Designing a minibinder against RecX

The target is the regulatory protein RecX from Moraxellaceae, a member of a family known for modulating the recombination protein RecA. Its site is a helical surface with small and hydrophobic residues in the middle, arginines around them and loops on either side.

Target sequence: MPYPYPKKRTHIDKEQPSTVPAIDDDFEAVETTTLPKAPPQKLPPTGARLRGLAFAMLGRREYSEQEFRNKLLELEANPEEVAELVQEFKTYNYQSDQRMAQMIVRANIRKGRGPARVKQTLRERHVNLELATEDMIETDWLALARALRIKKFGVELPTEPKEKARQLRFLQYRGFDGQTCSKAVMNSASEED

Starting binder, 63 residues: MVTLEDLEKEDIEVFEKKLEEGIENENLKRMVKEILKSAEEDGPDADDIYLKALEDILKRVYQ

Structure prediction before any mutation:
């Protein structure tokens, strides 16, 4: 016996086709400022418009999976549709936590930052720390700390206890561990060359 | 240099080939191909957003 879906006339089950029109003000409100206290009456993106927004986001920069999902949900898109889109974009490698991790490591190194700052950034961006492990193990943090010290303070090692403490605090603030900081302040690389 | 103006002037197959040769980042290249396919399949209602996405990718590639 066929069962009818009983209330096709209730109109809620197939609410919007994929042709939901875009609301012209949604992007400007999202891109320019913090969220308003009372959300404006703007239509959430669906279908092709949501998909296009997702591509535009990733066209501008890399995102972690969690950030990508959260940004799409902030547009008030349907959570099930967002979940499907995020899974698709992961499957086709349009979004990659691995690439995000590599980019974070490289950016922090360029900024003269040590391992603690890299790990902090990965946590803030919701990227699994294990994805950066190989890059971090292969990095010569002592050489980086020495280069940073020389750039900030000059080539000569500090001799006065007050200046040693100042340079140690600077390197620690940049995210280098205590052993690395100590070696960089107390010994020069030329003693090993 | 590949531009959005090239898309308006050329056959989509020629444009896509230029993008493939001009974009070294494999992820961005795959995204461009899928954006063009989606724009064709989804009709004109989202064209502005797909063009925005292409513009953002091209800026990233050529900057």

Structures and changes in binding are all computed here, not measured. The binder initially lays its third helix across the target's Phe55 and Tyr94, and its fourth along the stretch from the target's Ala48 to Arg60. Each variant is built from the running best and compared with it, and mutations always refer to the binder.

The likely effect of Glu10 to Ala, Glu26 to Asp, Lys52 to Tyr and Asp56 to Met is that predicted binding gets stronger. Lys52 sat near the like charge of the target's Arg60, whereas Tyr52 packs against the target's Lys37, Ala38, Pro39 and Ala56. Met56 gives up a salt bridge to that arginine but lies against both it and Ala56. The pose shifts, and positions 10 and 26 make no lasting contact. Less repulsion and more nonpolar contact plausibly explain the gain, and all four mutations are carried forward.

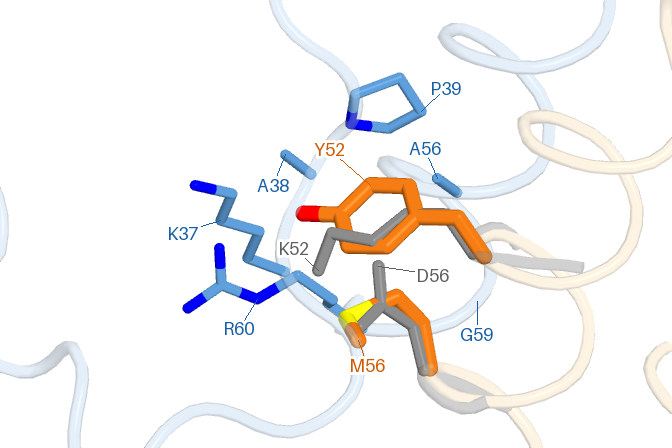
Lys52 to Tyr and Asp56 to Met near the target's Pro39, Ala56 and Arg60, with old side chains gray, new ones orange and target residues blue. In every panel, a dashed line is a polar contact in that particular model; the description keeps to bonds found in a majority of the models.

There is reason to expect that Met31 to Tyr, Tyr52 to Leu, Glu55 to Val and Ile57 to His make binding much weaker. No reliable pose emerges. Met31 nestled against the target's Phe55, Leu58 and Tyr94, and Ile57 against Gly59. Stiffer, more polar rings may fit these spots poorly, while leucine may cover less of the target's loop than Tyr52 did.

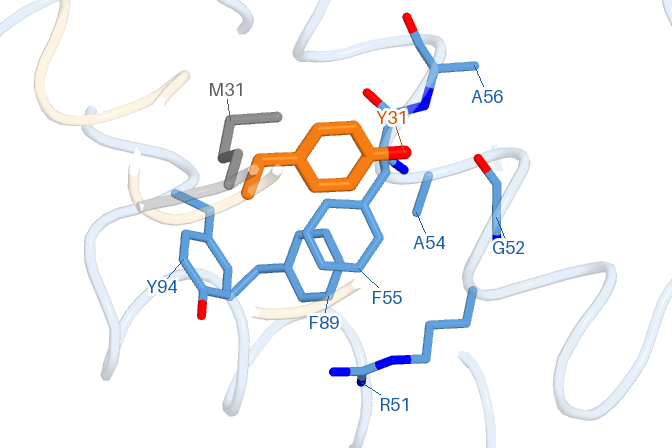
Met31 to Tyr, overlaid on the earlier pose, beside the target's Phe55 and Tyr94.

With Glu8 to Arg, Glu34 to Arg, Leu36 to Phe and Arg60 to Gly applied, binding is predicted to be reduced. Position 34 still touches the target's Phe55 and Tyr94, but its salt bridge to Arg51 becomes a meeting of like charges. Gly60 loses the hydrogen bond to the target's Leu58 backbone and the salt bridge to Glu62. The pose shifts, and either loss could matter.

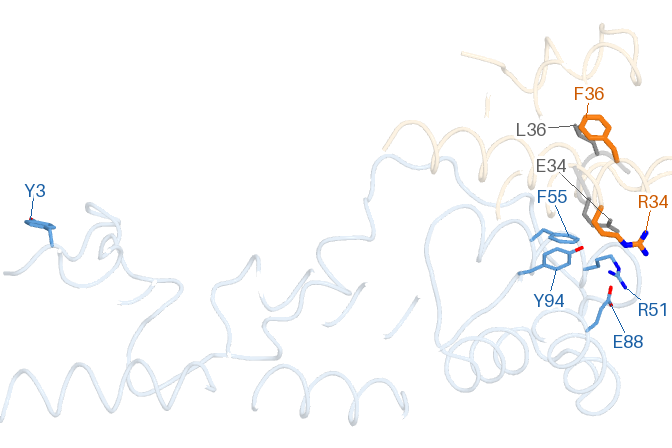
Glu34 to Arg and Leu36 to Phe, with the target's Arg51, Phe55 and Tyr94.

Combining Asn27 to Phe, Ala46 to Leu, Met56 to Gln and Arg60 to Glu is predicted to reduce binding sharply. The complex cannot be modelled with confidence. Phenylalanine cannot copy Asn27's side-chain hydrogen bonding at the target's Tyr94 backbone, and Glu60 would put a negative charge near the target's Glu62.

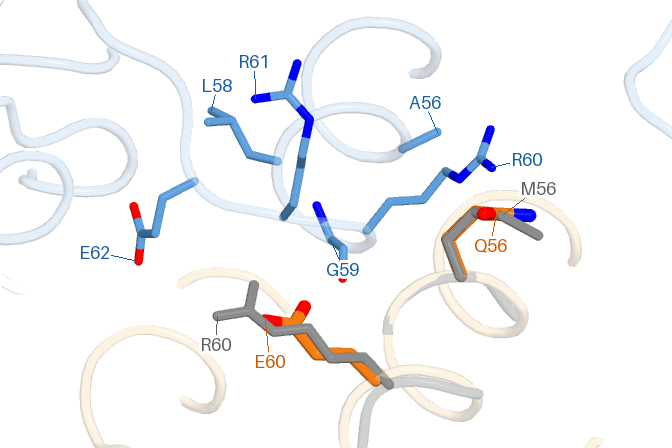
Arg60 to Glu and Met56 to Gln, overlaid on the earlier pose, near the target's Arg60 and Glu62.

Owing to Glu8 to Lys, Glu40 to Ala, Pro44 to Arg and Ala46 to Leu, the modelled complex weakens greatly. Only Ala46 touched the target, grazing Ala48. Yet the binder's Ser38, Asp42 and Asp48 lose their contacts with the target's Arg51, Ala48 and Arg49, respectively. Extra bulk, a lost proline or a more positive charge may unsettle this end of the interface.

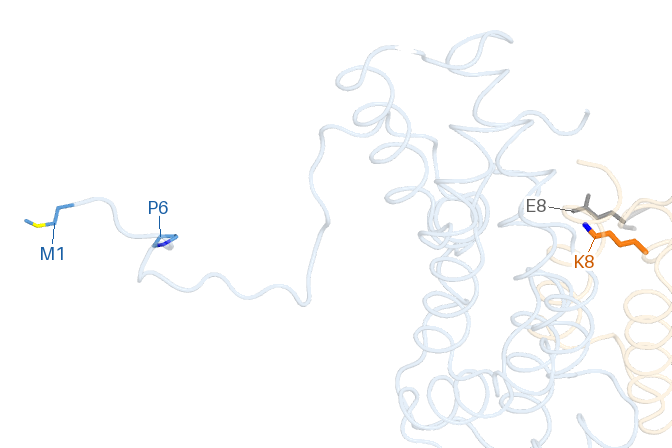
Glu8 to Lys, with the target's Met1 and Pro6.

Computed binding for the variant with Glu8 to Asp, Asp42 to Asn, Ala53 to Leu and Glu55 to Gln seems far weaker than for the running best. Its placement is uncertain. Ala53 sat against the target's Phe55 and Ala56, where leucine may not fit, and two acids are neutralized near a positively charged surface.

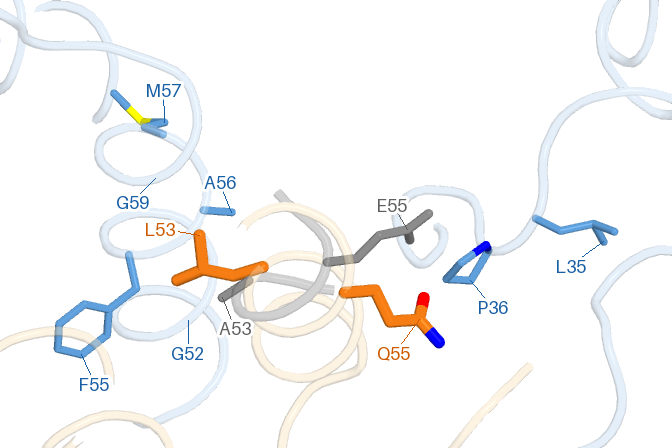
Ala53 to Leu and Glu55 to Gln, overlaid on the earlier pose, near the target's Pro36, Phe55 and Ala56.

The likely effect of Ile12 to Val, Ala53 to Gly, Glu55 to Arg and Met56 to Ser is that predicted binding gets much weaker. There is no dependable pose. Shrinking positions 53 and 56 removes nonpolar surface that met the target's Phe55, Ala56 and Arg60, and glycine may also loosen the helix.

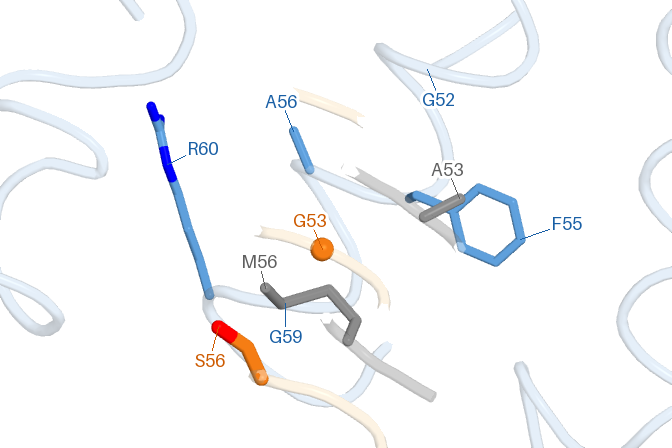
Met56 to Ser and Ala53 to Gly, with the target's Phe55, Ala56 and Arg60.

There is reason to expect that Glu34 to Trp, Pro44 to Lys, Tyr50 to Phe and Glu55 to Tyr weaken binding severely. The binder finds no convincing placement. Tryptophan cannot keep Glu34's salt bridge to the target's Arg51 and may crowd Phe55, though the other mutations could contribute.

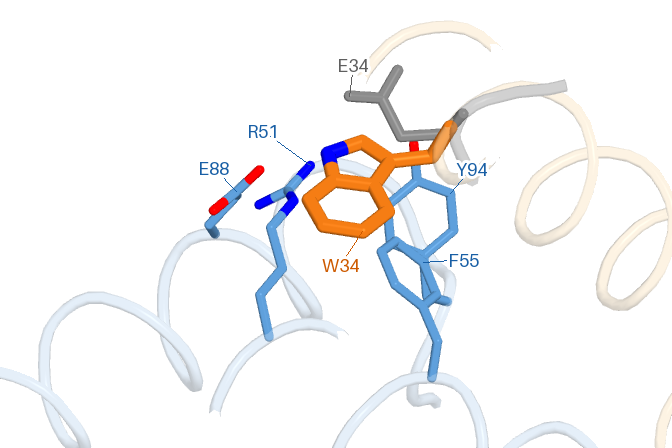
Glu34 to Trp, overlaid on the earlier pose, among the target's Arg51, Phe55 and Tyr94.

With Ala10 to Ser, Ile35 to Met, Asp42 to Ala and Met56 to Phe applied, modelled binding is much reduced. Met35 still meets the target's Phe55, but Ala42 only brushes Ala48, and Phe56 lies on Gly59 and Arg60, no longer on Ala56. The pose shifts, although these modest contact changes do not fully explain so large a drop.

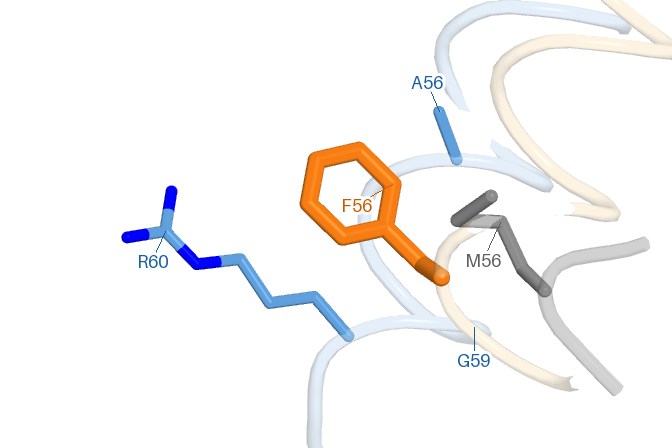
Met56 to Phe, with the target's Ala56, Gly59 and Arg60.

Relative to the running best, Leu7 to Val, Glu40 to Lys, Asp47 to Phe and Lys59 to Glu are predicted to improve binding. None of these positions holds a steady target contact, before or after. However, the binder's Asp45 regains a backbone hydrogen bond to the target's Arg49, and Ala46 settles against Ala48 and Arg49. The benefit is probably indirect, perhaps through how the fourth helix sits. All four are carried forward.

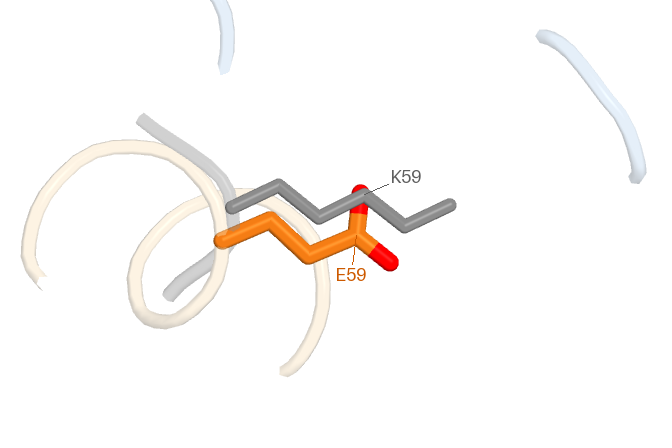
Lys59 to Glu, with no target residue near enough to draw.

Owing to Asn27 to Met, Asp48 to Tyr, Tyr50 to Val and Tyr52 to Phe, the predicted complex weakens greatly. No trustworthy pose remains. In the running best, Asp48 pairs with the target's Arg49, while Asn27, Tyr50 and Tyr52 hydrogen-bond, respectively, to the Tyr94 backbone, Arg51 and the backbone of Leu35 and Pro36. Every replacement removes a polar group suited to those bonds.

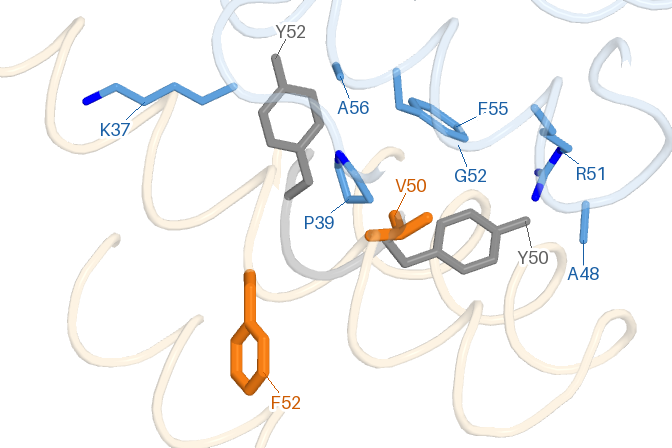
Tyr52 to Phe and Tyr50 to Val, overlaid on the earlier pose, near the target's Pro39, Arg51 and Ala56.

Predicted binding with Arg30 to Lys, Glu34 to Arg, Asp42 to Pro and Arg60 to Met seems far weaker than for the running best. The pose is unresolved. Arg30 and Arg60 hydrogen-bonded to the target's backbone, at Tyr92 and Asn93 and at Leu58, which lysine may do less well and methionine's side chain cannot do. The charge facing the target's Arg51 is also reversed again.

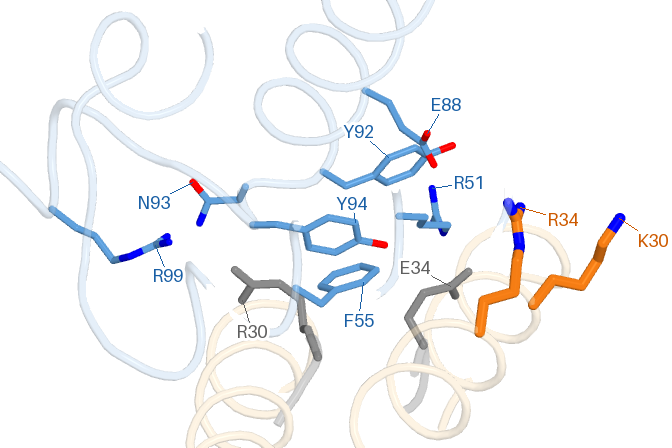
Glu34 to Arg and Arg30 to Lys, with the target's Arg51, Tyr92 and Asn93.

The likely effect of Asn27 to Leu, Glu34 to Lys, Ala46 to Leu and Ala53 to Leu is that computed binding gets much weaker. The model gives no firm pose. Polar partners for the target's Tyr94 and Arg51 disappear, and two closely packed alanines grow, possibly holding the helices apart.

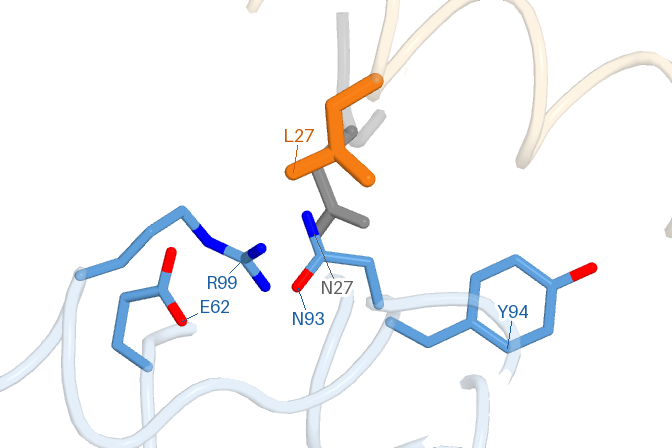
Asn27 to Leu, with the target's Tyr94 and Arg99.

There is reason to expect that Met31 to His, Asp45 to Trp, Ala46 to Trp and Ala53 to Ser make binding far weaker. Placement is again unreliable. Two tryptophans may crowd the target's Ala48 and Arg49, while both other mutations bring polar groups to its hydrophobic Phe55.

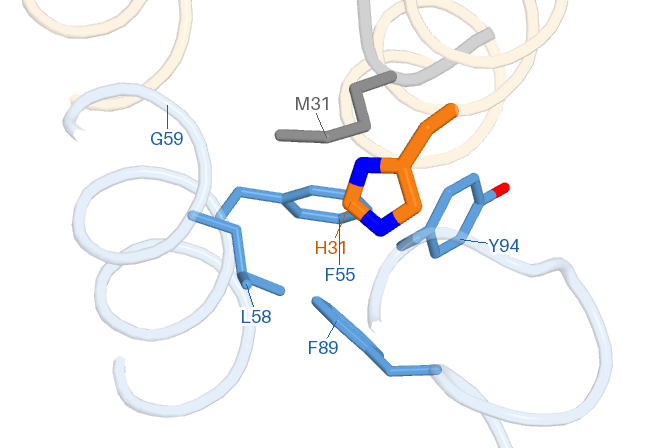
Met31 to His, overlaid on the earlier pose, beside the target's Phe55, Leu58 and Tyr94.

With Glu34 to Leu, Asp42 to Tyr, Ile49 to Leu and Ala53 to Ile applied, binding is expected to be greatly reduced. No clear pose results. Ile49 fitted against the target's Pro39, Arg49, Gly52 and Leu53, where even an isomer may sit differently. Position 34 also loses its charge, and position 53 gains bulk.

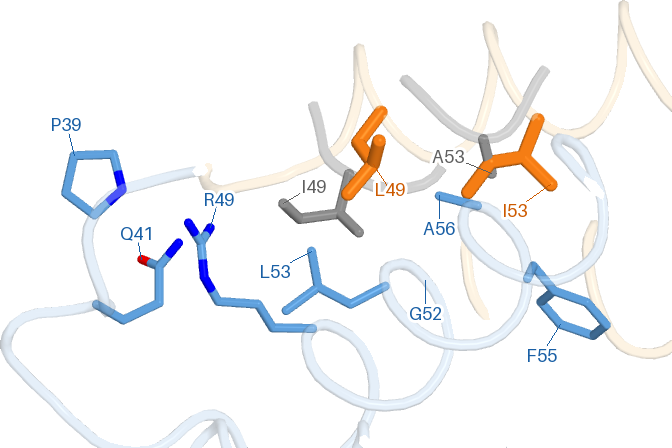
Ile49 to Leu and Ala53 to Ile, with the target's Gly52, Leu53, Phe55 and Ala56.

Together, Leu28 to Phe, Glu34 to Gln, Ile35 to Val and Asp42 to Ala are predicted to reduce binding. Gln34 and Val35 still touch the target's Phe55, but the salt bridge to Arg51 is gone. The binder's Tyr50 switches its hydrogen bond from Arg51 to the Ala48 backbone, Asn27 lets go of Tyr94, and Ala42 leaves Ala48. Since glutamine keeps glutamate's shape, the missing charge is a plausible contributor.

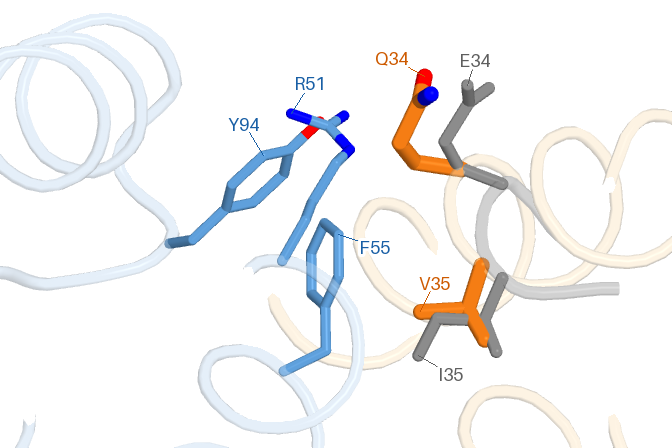
Glu34 to Gln and Ile35 to Val, with the old binder overlaid on the new pose, beside the target's Arg51, Phe55 and Tyr94.

The best design overall carries Leu7 to Val, Glu10 to Ala, Glu26 to Asp, Glu40 to Lys, Asp47 to Phe, Lys52 to Tyr, Asp56 to Met and Lys59 to Glu. It has a confidently modelled interface and is predicted to bind better than the start.

Final sequence: MVTLEDVEKADIEVFEKKLEEGIENDNLKRMVKEILKSAKEDGPDAFDIYLYALEMILERVYQ

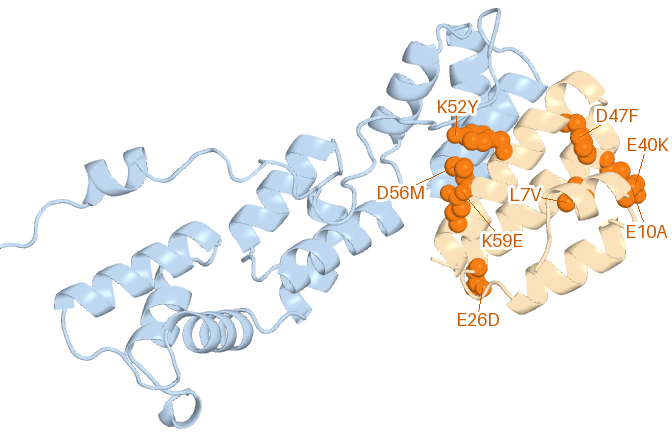
The final complex, with the target pale blue, the binder pale orange and side chains that differ from the start as orange spheres.

No mutation was tested alone, so the lessons for each position are inferences. The predictions favor a binder with nonpolar Met31, Ile35, Ile49, Met56 and Ile57 along the target's central helix, and small alanines at 46 and 53 where the helices come close. They favor Tyr52 against the target's loop from Leu35 to Pro39, acids at 34 and 48 facing the target's Arg51 and Arg49, and Asp42 beside its Ala48. The binder's Ser38 and Tyr50 supply further hydrogen bonds to Arg51, while its Asn27, Arg30 and Arg60 anchor to the target's backbone. The changes to avoid are those that accompany predicted losses: removing or reversing the charge at 34, enlarging Ala46, replacing Ala53, putting polar rings at 31, and exchanging hydrogen-bonding side chains for nonpolar ones.